Editing a nanobody against a DUF2489 protein

The target is a DUF2489 domain-containing protein from Undibacterium.

Target sequence: MNHEDYVQSVHGQIVKTAMAMQSGEMSYLLGARKLDALRHEASVKNDDEDFMVFVAIASDTDDFPLGTVREYWDKDALAKLQPEIDAAETWAREHSEHICAKLIRRFS

Starting nanobody, numbered sequentially along the chain: EVQLVESGGGLVQAGGSLRLSCVASGIDIKLRLMAWYRQPPGNERDWVATIAIRSTLYADSVKGRFTVSRDNAKNTLYLQMNSLEPEDTATYYCWDILWDIWGQGTLVTVSS

Folding the sequences together gives this model.
């Protein structure tokens, strides 16, 4: 795969991720982590304004157990933390759902 | 009406310090994702720093010299700039990411 084809495939992954966040298939916290990582391969500026919101969300929530890593956490600790994770999810959606639409338009 | 108003810019010698303010009205900046950007004369706008709830991010070029903070009581975002260099000369803007609102900017000139 040449570089241009790879970058186009990354653009496709950005769109699929943003759509999954909008539909609820992927959480905004997990989606932010994925979009933060994908930006490095998308041929965009490191400080691209459309990605900076996801960089910030990922950084602010990087210590939360999300996805399969939750299986390794103590149940009582996880239950105590869960309200904070839920609040962060709401906060992340509020700050970034309109940017998901921008990413879809930009990279489609 | 939501507004962001930057102030505190001016002329300063290299090695000096300056604190910029961004006063917000019409919104509460508590818990907001907010950022500082700067535009050097004749150049594109560059990211400086972003402040979230628990974390703060800095561009490599300013890390260790600049500090962003907020004062919720005054509804004000600050950028403390230390060890200023001529390359820091720019118009500095604050940005509310949720509302996509920019201030008018404040000019910082660092002389040798």
């Amino acid at each position: 795969m040449n570089h241009e084809d790879y970058v186009q495939s990354v653009h496709g992954q950005i769109v699929k991720t943003a759509m999954a966040m909008q539909s609820g298939e992927m959480s905004y916290l997990l989606g932010a982590r994925k979009l933060d990582a994908l930006r490095h391969e998308a041929s965009v500026k490191n400080d691209d304004e459309d990605f900076m919101v996801f960089v910030a969300i990922a950084s602010d929530t990087d210590d939360f157990p999300l996805g399969t890593v939750r299986e390794y956490w103590d149940k009582d600790a996880l239950a105590k933390l869960q309200p904070e994770i839920d609040a962060a999810e709401t906060w992340a959606r509020e700050h970034s759902e309109h940017i998901c639409a921008k990413l879809i338009r930009r990279f489609s | 009406e939501v507004q962001l108003v930057e102030s505190g810019g001016g002329l300063v010698q290299a090695g000096g310090s300056l604190r910029l303010s961004c006063v917000a009205s019409g919104i509460d900046i508590k818990l907001r994702l907010m950022a500082w950007y700067r535009q050097p004369p004749g150049n594109e706008r560059d990211w400086v720093a972003t402040i979230a709830i628990r974390s703060t991010l800095y561009a490599d070029s300013v890390k260790g010299r600049f500090t962003v903070s907020r004062d919720n009581a005054k509804n004000t975002l600050y950028l403390q700039m230390n060890s200023l260099e001529p390359e820091d000369t720019a118009t500095y803007y604050c940005w509310d990411i949720l509302w996509d609102i920019w201030g008018q900017g404040t000019l910082v000139t660092v002389s040798s």

All structures and binding outcomes here are computed predictions, and none has been measured.

Q: In the nanobody's CDR2, R54 hydrogen-bonds to target D60, rests against F64 and forms salt bridges with D63 and E84. What does R54K do?

A: Predicted binding is essentially unchanged, so arginine stays. Lysine holds target D60 and D63 but loses F64 and E84, suggesting that those last contacts are dispensable.

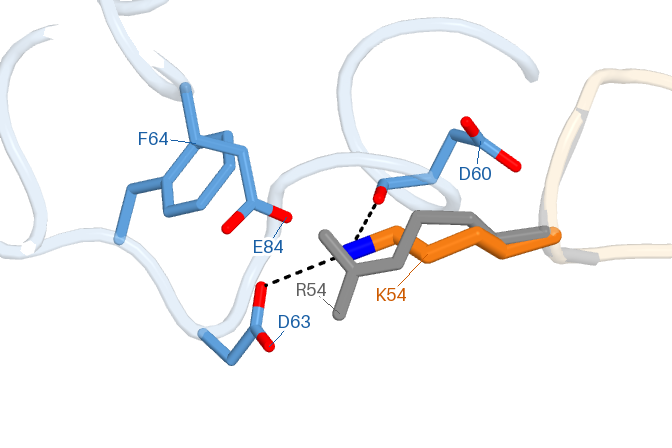
R54K near target D60, D63, F64 and E84, with the old side chain gray, the new one orange and target residues blue. These views use one predicted model apiece and draw its polar contacts as dashes; the discussion ignores those that don't recur across predictions.

Q: What about D28T, at a CDR1 position with no lasting hold on the target?

A: Predicted binding stays about the same, and the edit is dropped. Threonine makes no consistent contact either.

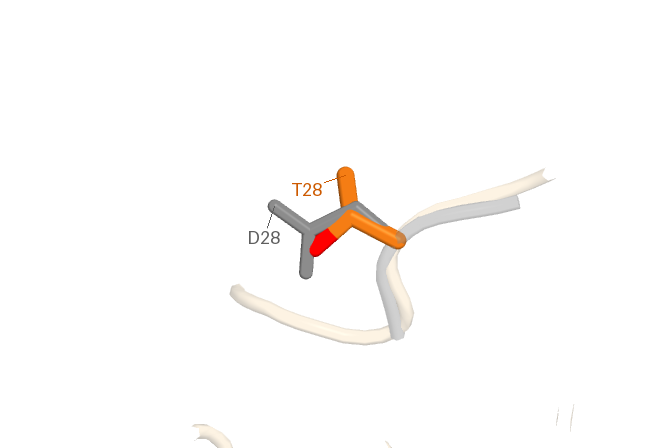
D28T, with no target residue close enough to draw.

Q: Flanking binder R54, I53 and S55 also hydrogen-bond to target D60, and I53 touches W91. How does I53L/R54Y/S55Y fare?

A: The candidate is predicted to bind more weakly. Leucine meets target A88 and W91, and both tyrosines keep backbone bonds to D60, but position 54's salt bridges and other D60 bonds disappear. This acidic patch may prefer the original polar side chains.

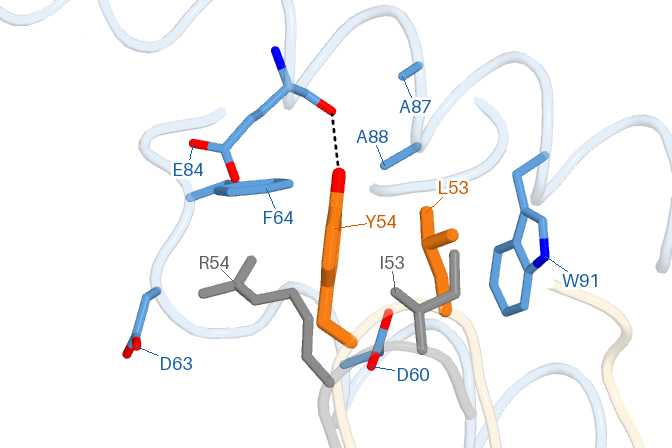
R54Y and I53L near target D60, D63, E84, A88 and W91.

Q: CDR1's L33 lies against target A56, W91 and H95, and CDR2's A52 against D60 and W91. What happens with L33Q/A52R?

A: Predicted binding is greatly reduced, and the nanobody cannot be placed reliably. Glutamine may be too polar here, or arginine too large; the edits cannot be judged separately.

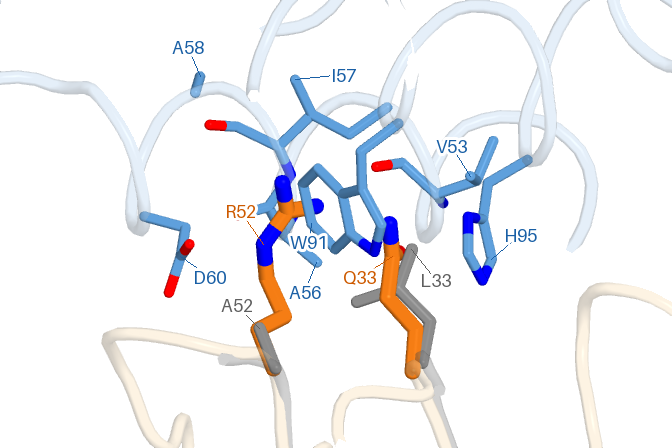
L33Q and A52R laid onto the earlier pose, near target A56, D60, W91 and H95.

Q: CDR2's T50 only grazes target M52 and A56. What of T50I/A52Y/R54K, which also alters both residues gripping or flanking D60 at positions 52 and 54?

A: This candidate is far inferior by the score, with no dependable pose. R54K was tolerated alone, so suspicion falls on the other edits, perhaps tyrosine crowding alanine's space.

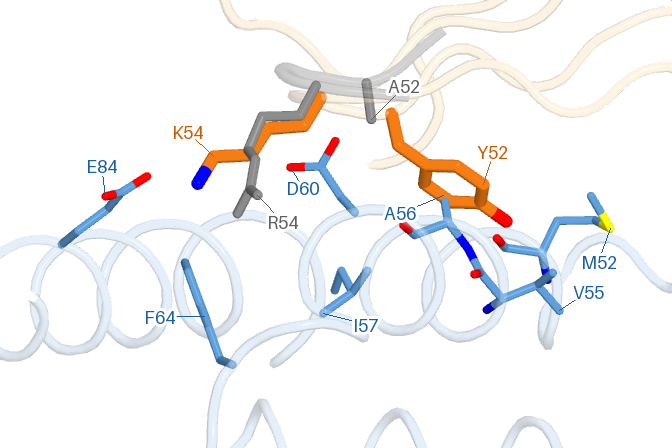
R54K and A52Y laid onto the earlier pose, near target A56, D60, F64 and E84.

Q: In CDR3, L98 leans on target H95. What does L98K bring?

A: It is predicted to bind more tightly and becomes the best design so far. Lysine keeps target H95 and reaches E94, while binder I97 gains a backbone hydrogen bond to target H98. A long, positive side chain plausibly suits the nearby glutamate.

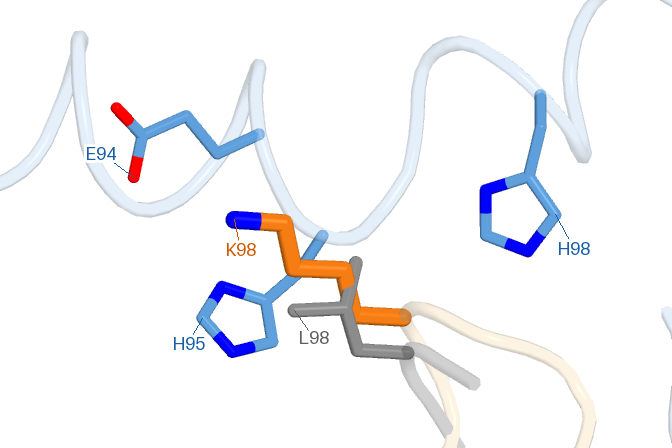
L98K near target E94, H95 and H98.

Q: CDR3's D100 forms a salt bridge with target K102. How does A52I/R54L/D100N do, changing it along with the CDR2 residues at target W91, D60 and D63?

A: It is predicted to bind much worse, and its placement is uncertain. Lost charges or extra bulk at position 52 could be responsible.

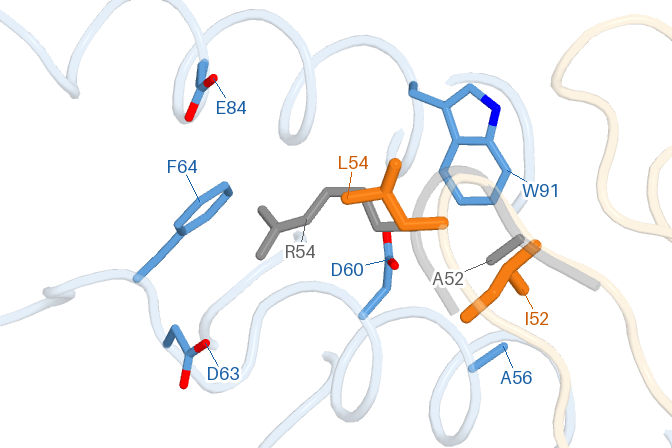
R54L and A52I near target D60, D63, E84 and W91.

Q: CDR2's L57 covers target V55, A56 and S59. What follows from L57G?

A: Predicted binding is reduced. Glycine leaves that stretch of helix uncovered, and binder L33 slips off target W91. Leucine's nonpolar packing probably helps seat the nanobody.

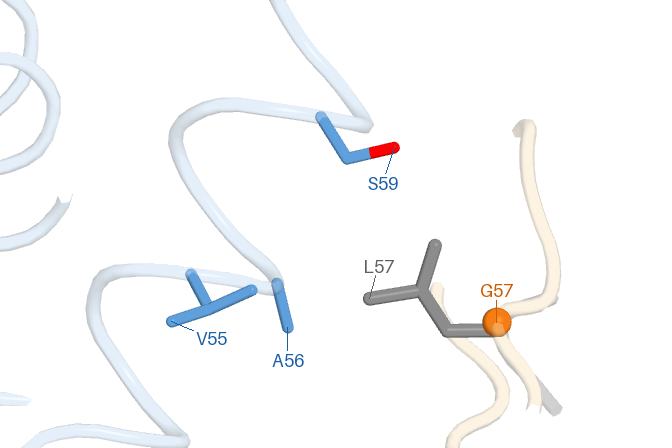
L57G near target V55, A56 and S59.

Q: Binder L33 now touches target V53, W91 and H95, with a backbone hydrogen bond to H95. What about L33S?

A: The edit is computed to be highly unfavorable, leaving no trustworthy pose. Small, polar serine presumably cannot fill the hydrophobic space that leucine occupies.

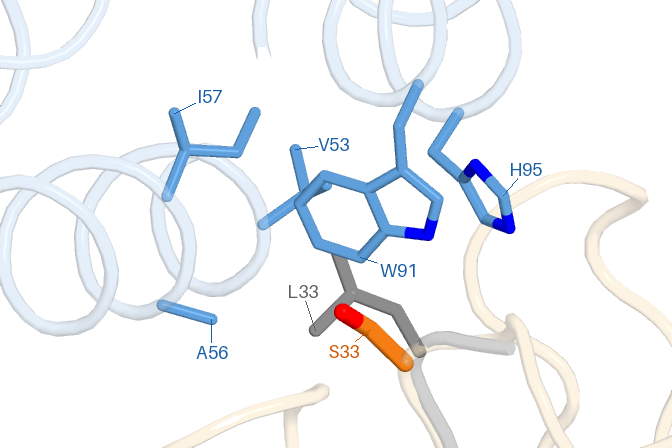
L33S near target V53, A56, W91 and H95.

Q: L57N/K98L changes the residues facing target V55, A56 and S59, and E94 and H95. How does it compare?

A: The candidate is predicted to bind worse. Asparagine trades packing for a hydrogen bond to target S59, leucine gives up E94, and binder D100 loses its salt bridge. Undoing L98K likely contributes, so asparagine's share is unclear.

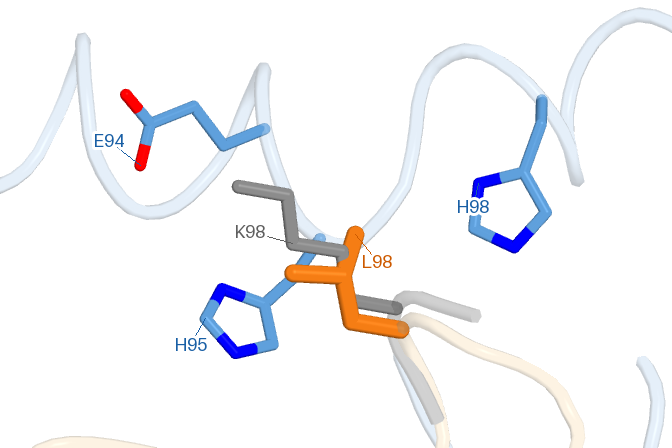
K98L near target E94, H95 and H98.

Q: Binder T50 brushes target A56, which L57 also covers. What does T50S/L57S do?

A: Predicted binding is sharply reduced. Neither serine holds the target, and the binder's CDR3 loses its contacts with target E94 and K102. Shrinking both side chains may leave the helix poorly supported.

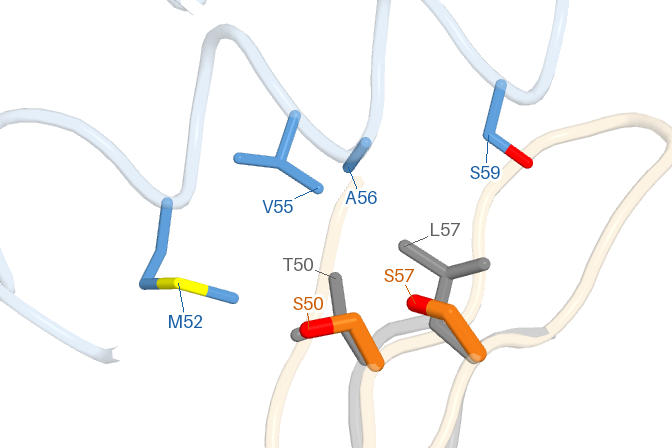
L57S and T50S near target M52, V55, A56 and S59.

Q: What if D100W replaces the aspartate paired with target K102?

A: It is inferior by the score. Tryptophan lies against target I99 and K102, but that packing apparently does not repay the lost salt bridge.

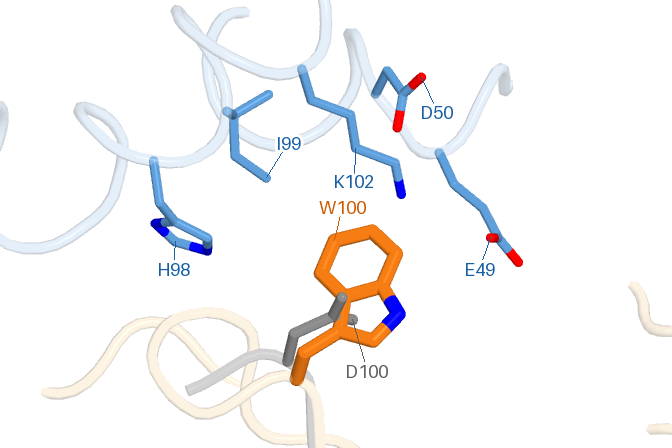
D100W near target H98, I99 and K102.

Q: And L57W, at the leucine spanning target V55, A56 and S59?

A: This candidate is predicted to bind far more weakly. Tryptophan touches target A56 and hydrogen-bonds to S59, but misses V55. With both smaller and larger replacements faring poorly, leucine's shape seems to matter.

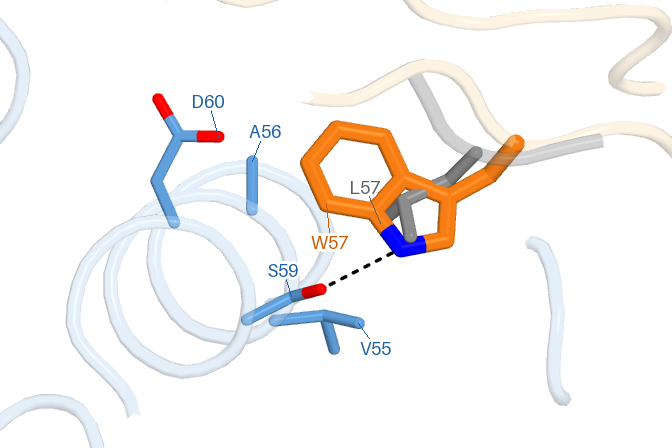
L57W near target V55, A56, S59 and D60.

Q: L33Y/L57P/K98R alters the binder's contacts with target W91, V55 and E94, respectively. What is the result?

A: The combination is computed to be strongly unfavorable, and no convincing pose emerges. Both leucines already proved sensitive, so replacing them is the likelier cause, and arginine cannot be judged.

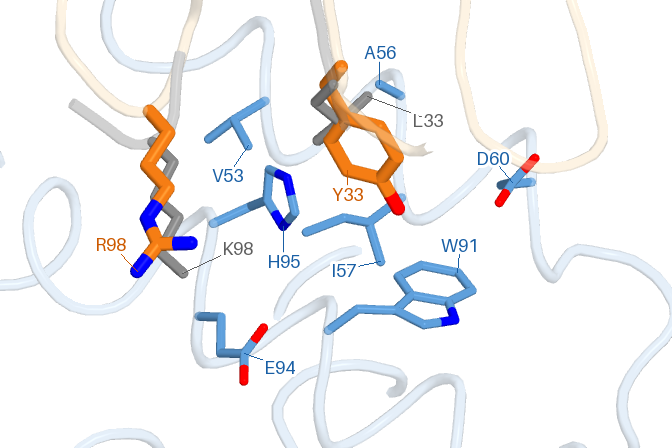
L33Y and K98R near target V53, W91, E94 and H95.

Q: CDR1's L31 hydrogen-bonds to target W91 through its backbone. How does L31G fare?

A: Predicted binding is improved, making this the best design so far. The backbone bond survives, and binder T50 settles against target A56. Leucine's side chain seems unnecessary, though the contacts do not fully explain the gain.

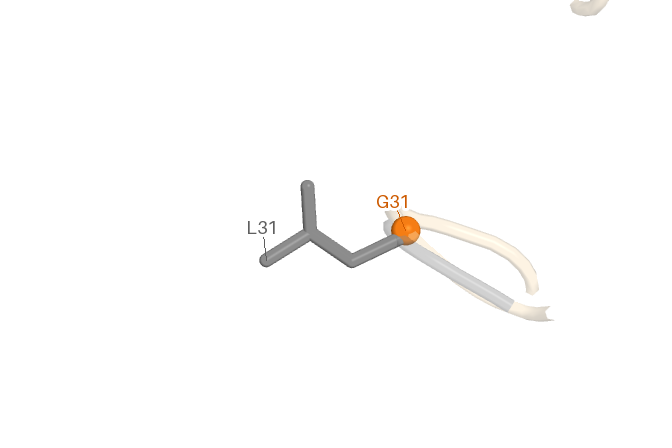
L31G, with no target residue close enough to draw.

Q: Binder G31 holds that bond to target W91, while I97 touches V53 and bonds to H98 through its backbone. What about G31D/I97A?

A: The candidate is predicted to bind better, and both edits carry forward. Both backbone bonds persist, although alanine loses target V53. Binder L33 gains target A56, and framework D46 forms a salt bridge with target K45, while binder R54 releases F64 and E84. The nanobody may sit slightly differently, but neither edit can be credited alone.

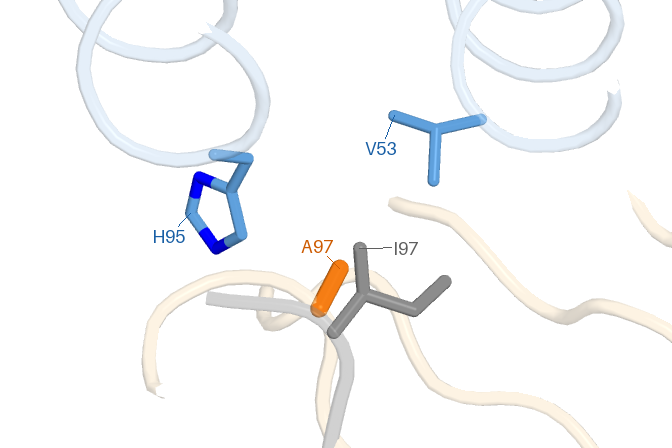
I97A near target V53 and H95.

Q: Binder I53 touches target W91 and makes a backbone hydrogen bond to D60. What does I53P change?

A: Predicted binding is about level, so the edit is set aside. Proline keeps target W91 but, lacking a backbone NH, loses the D60 bond. A new salt bridge from framework E44 to target K45 may compensate.

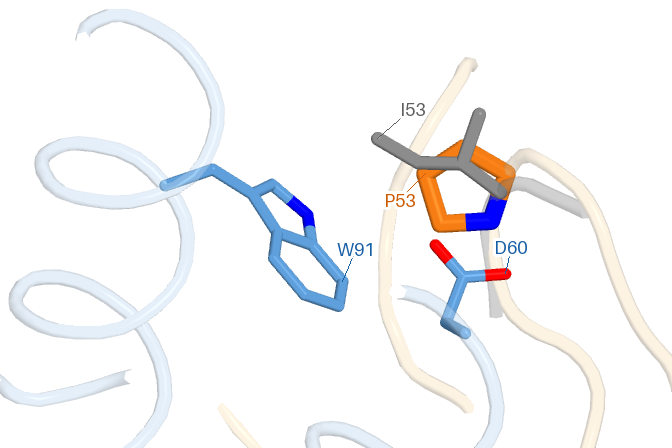
I53P near target D60 and W91.

Q: Binder D31 bonds to target W91, R32 skims H95, and I53 meets D60 and W91. How does D31G/R32H/I53P do?

A: It is superior by the score and is kept. Glycine retains the W91 bond, histidine only skims H95, and proline again loses D60, while framework R45 gains a backbone hydrogen bond to target K45. Since I53P alone was neutral, the gain probably involves the CDR1 edits, though their contacts do not show how.

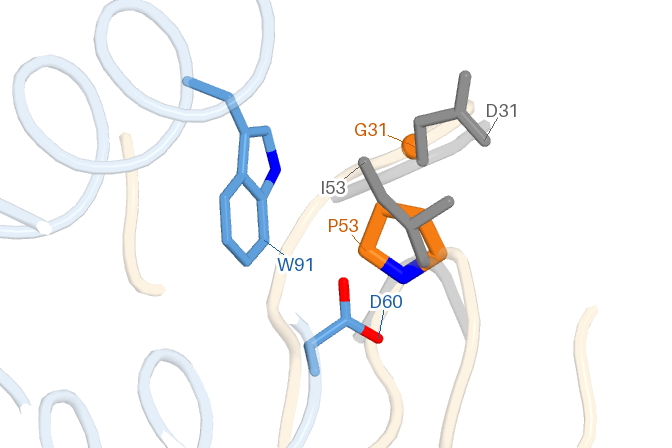
I53P and D31G near target D60 and W91.

This last candidate is the best overall. It carries L31G/R32H/I53P/I97A/L98K and is predicted to bind far more tightly than the starting nanobody, with a confidently modelled interface.

Final sequence: EVQLVESGGGLVQAGGSLRLSCVASGIDIKGHLMAWYRQPPGNERDWVATIAPRSTLYADSVKGRFTVSRDNAKNTLYLQMNSLEPEDTATYYCWDAKWDIWGQGTLVTVSS

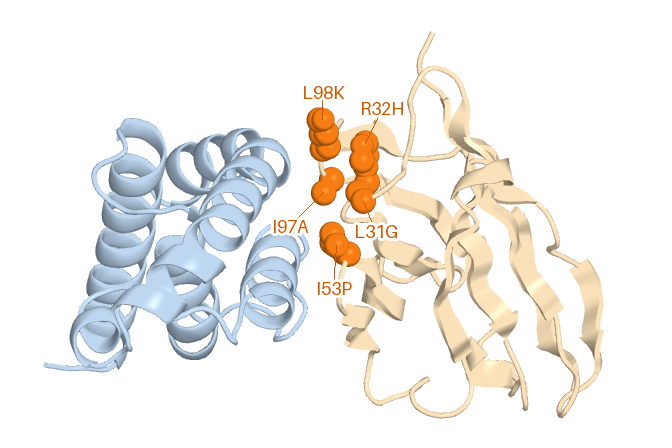
The final complex, with the target pale blue, the binder pale orange and side chains that differ from the start as orange spheres.

The predictions favor a hydrophobic center: leucine at binder position 33 against target V53, A56, W91 and H95, and leucine at 57 across V55, A56 and S59. Alanine at 52 appears to suit the space by target D60 and W91, although larger residues were tried only alongside other edits.

Around that center, they favor complementary charges and hydrogen bonds: a positive residue at binder 54 for target D63, serine at 55 for D60, lysine at 98 for E94 and aspartate at 100 for K102. Binder positions 31 and 97 hydrogen-bond through their backbones and can be small. Framework residues 44 to 47 engage the target loop bearing K45, D47 and E49.

By these predictions, the changes to avoid are replacing either central leucine, enlarging position 52, and trading salt bridges for aromatic bulk.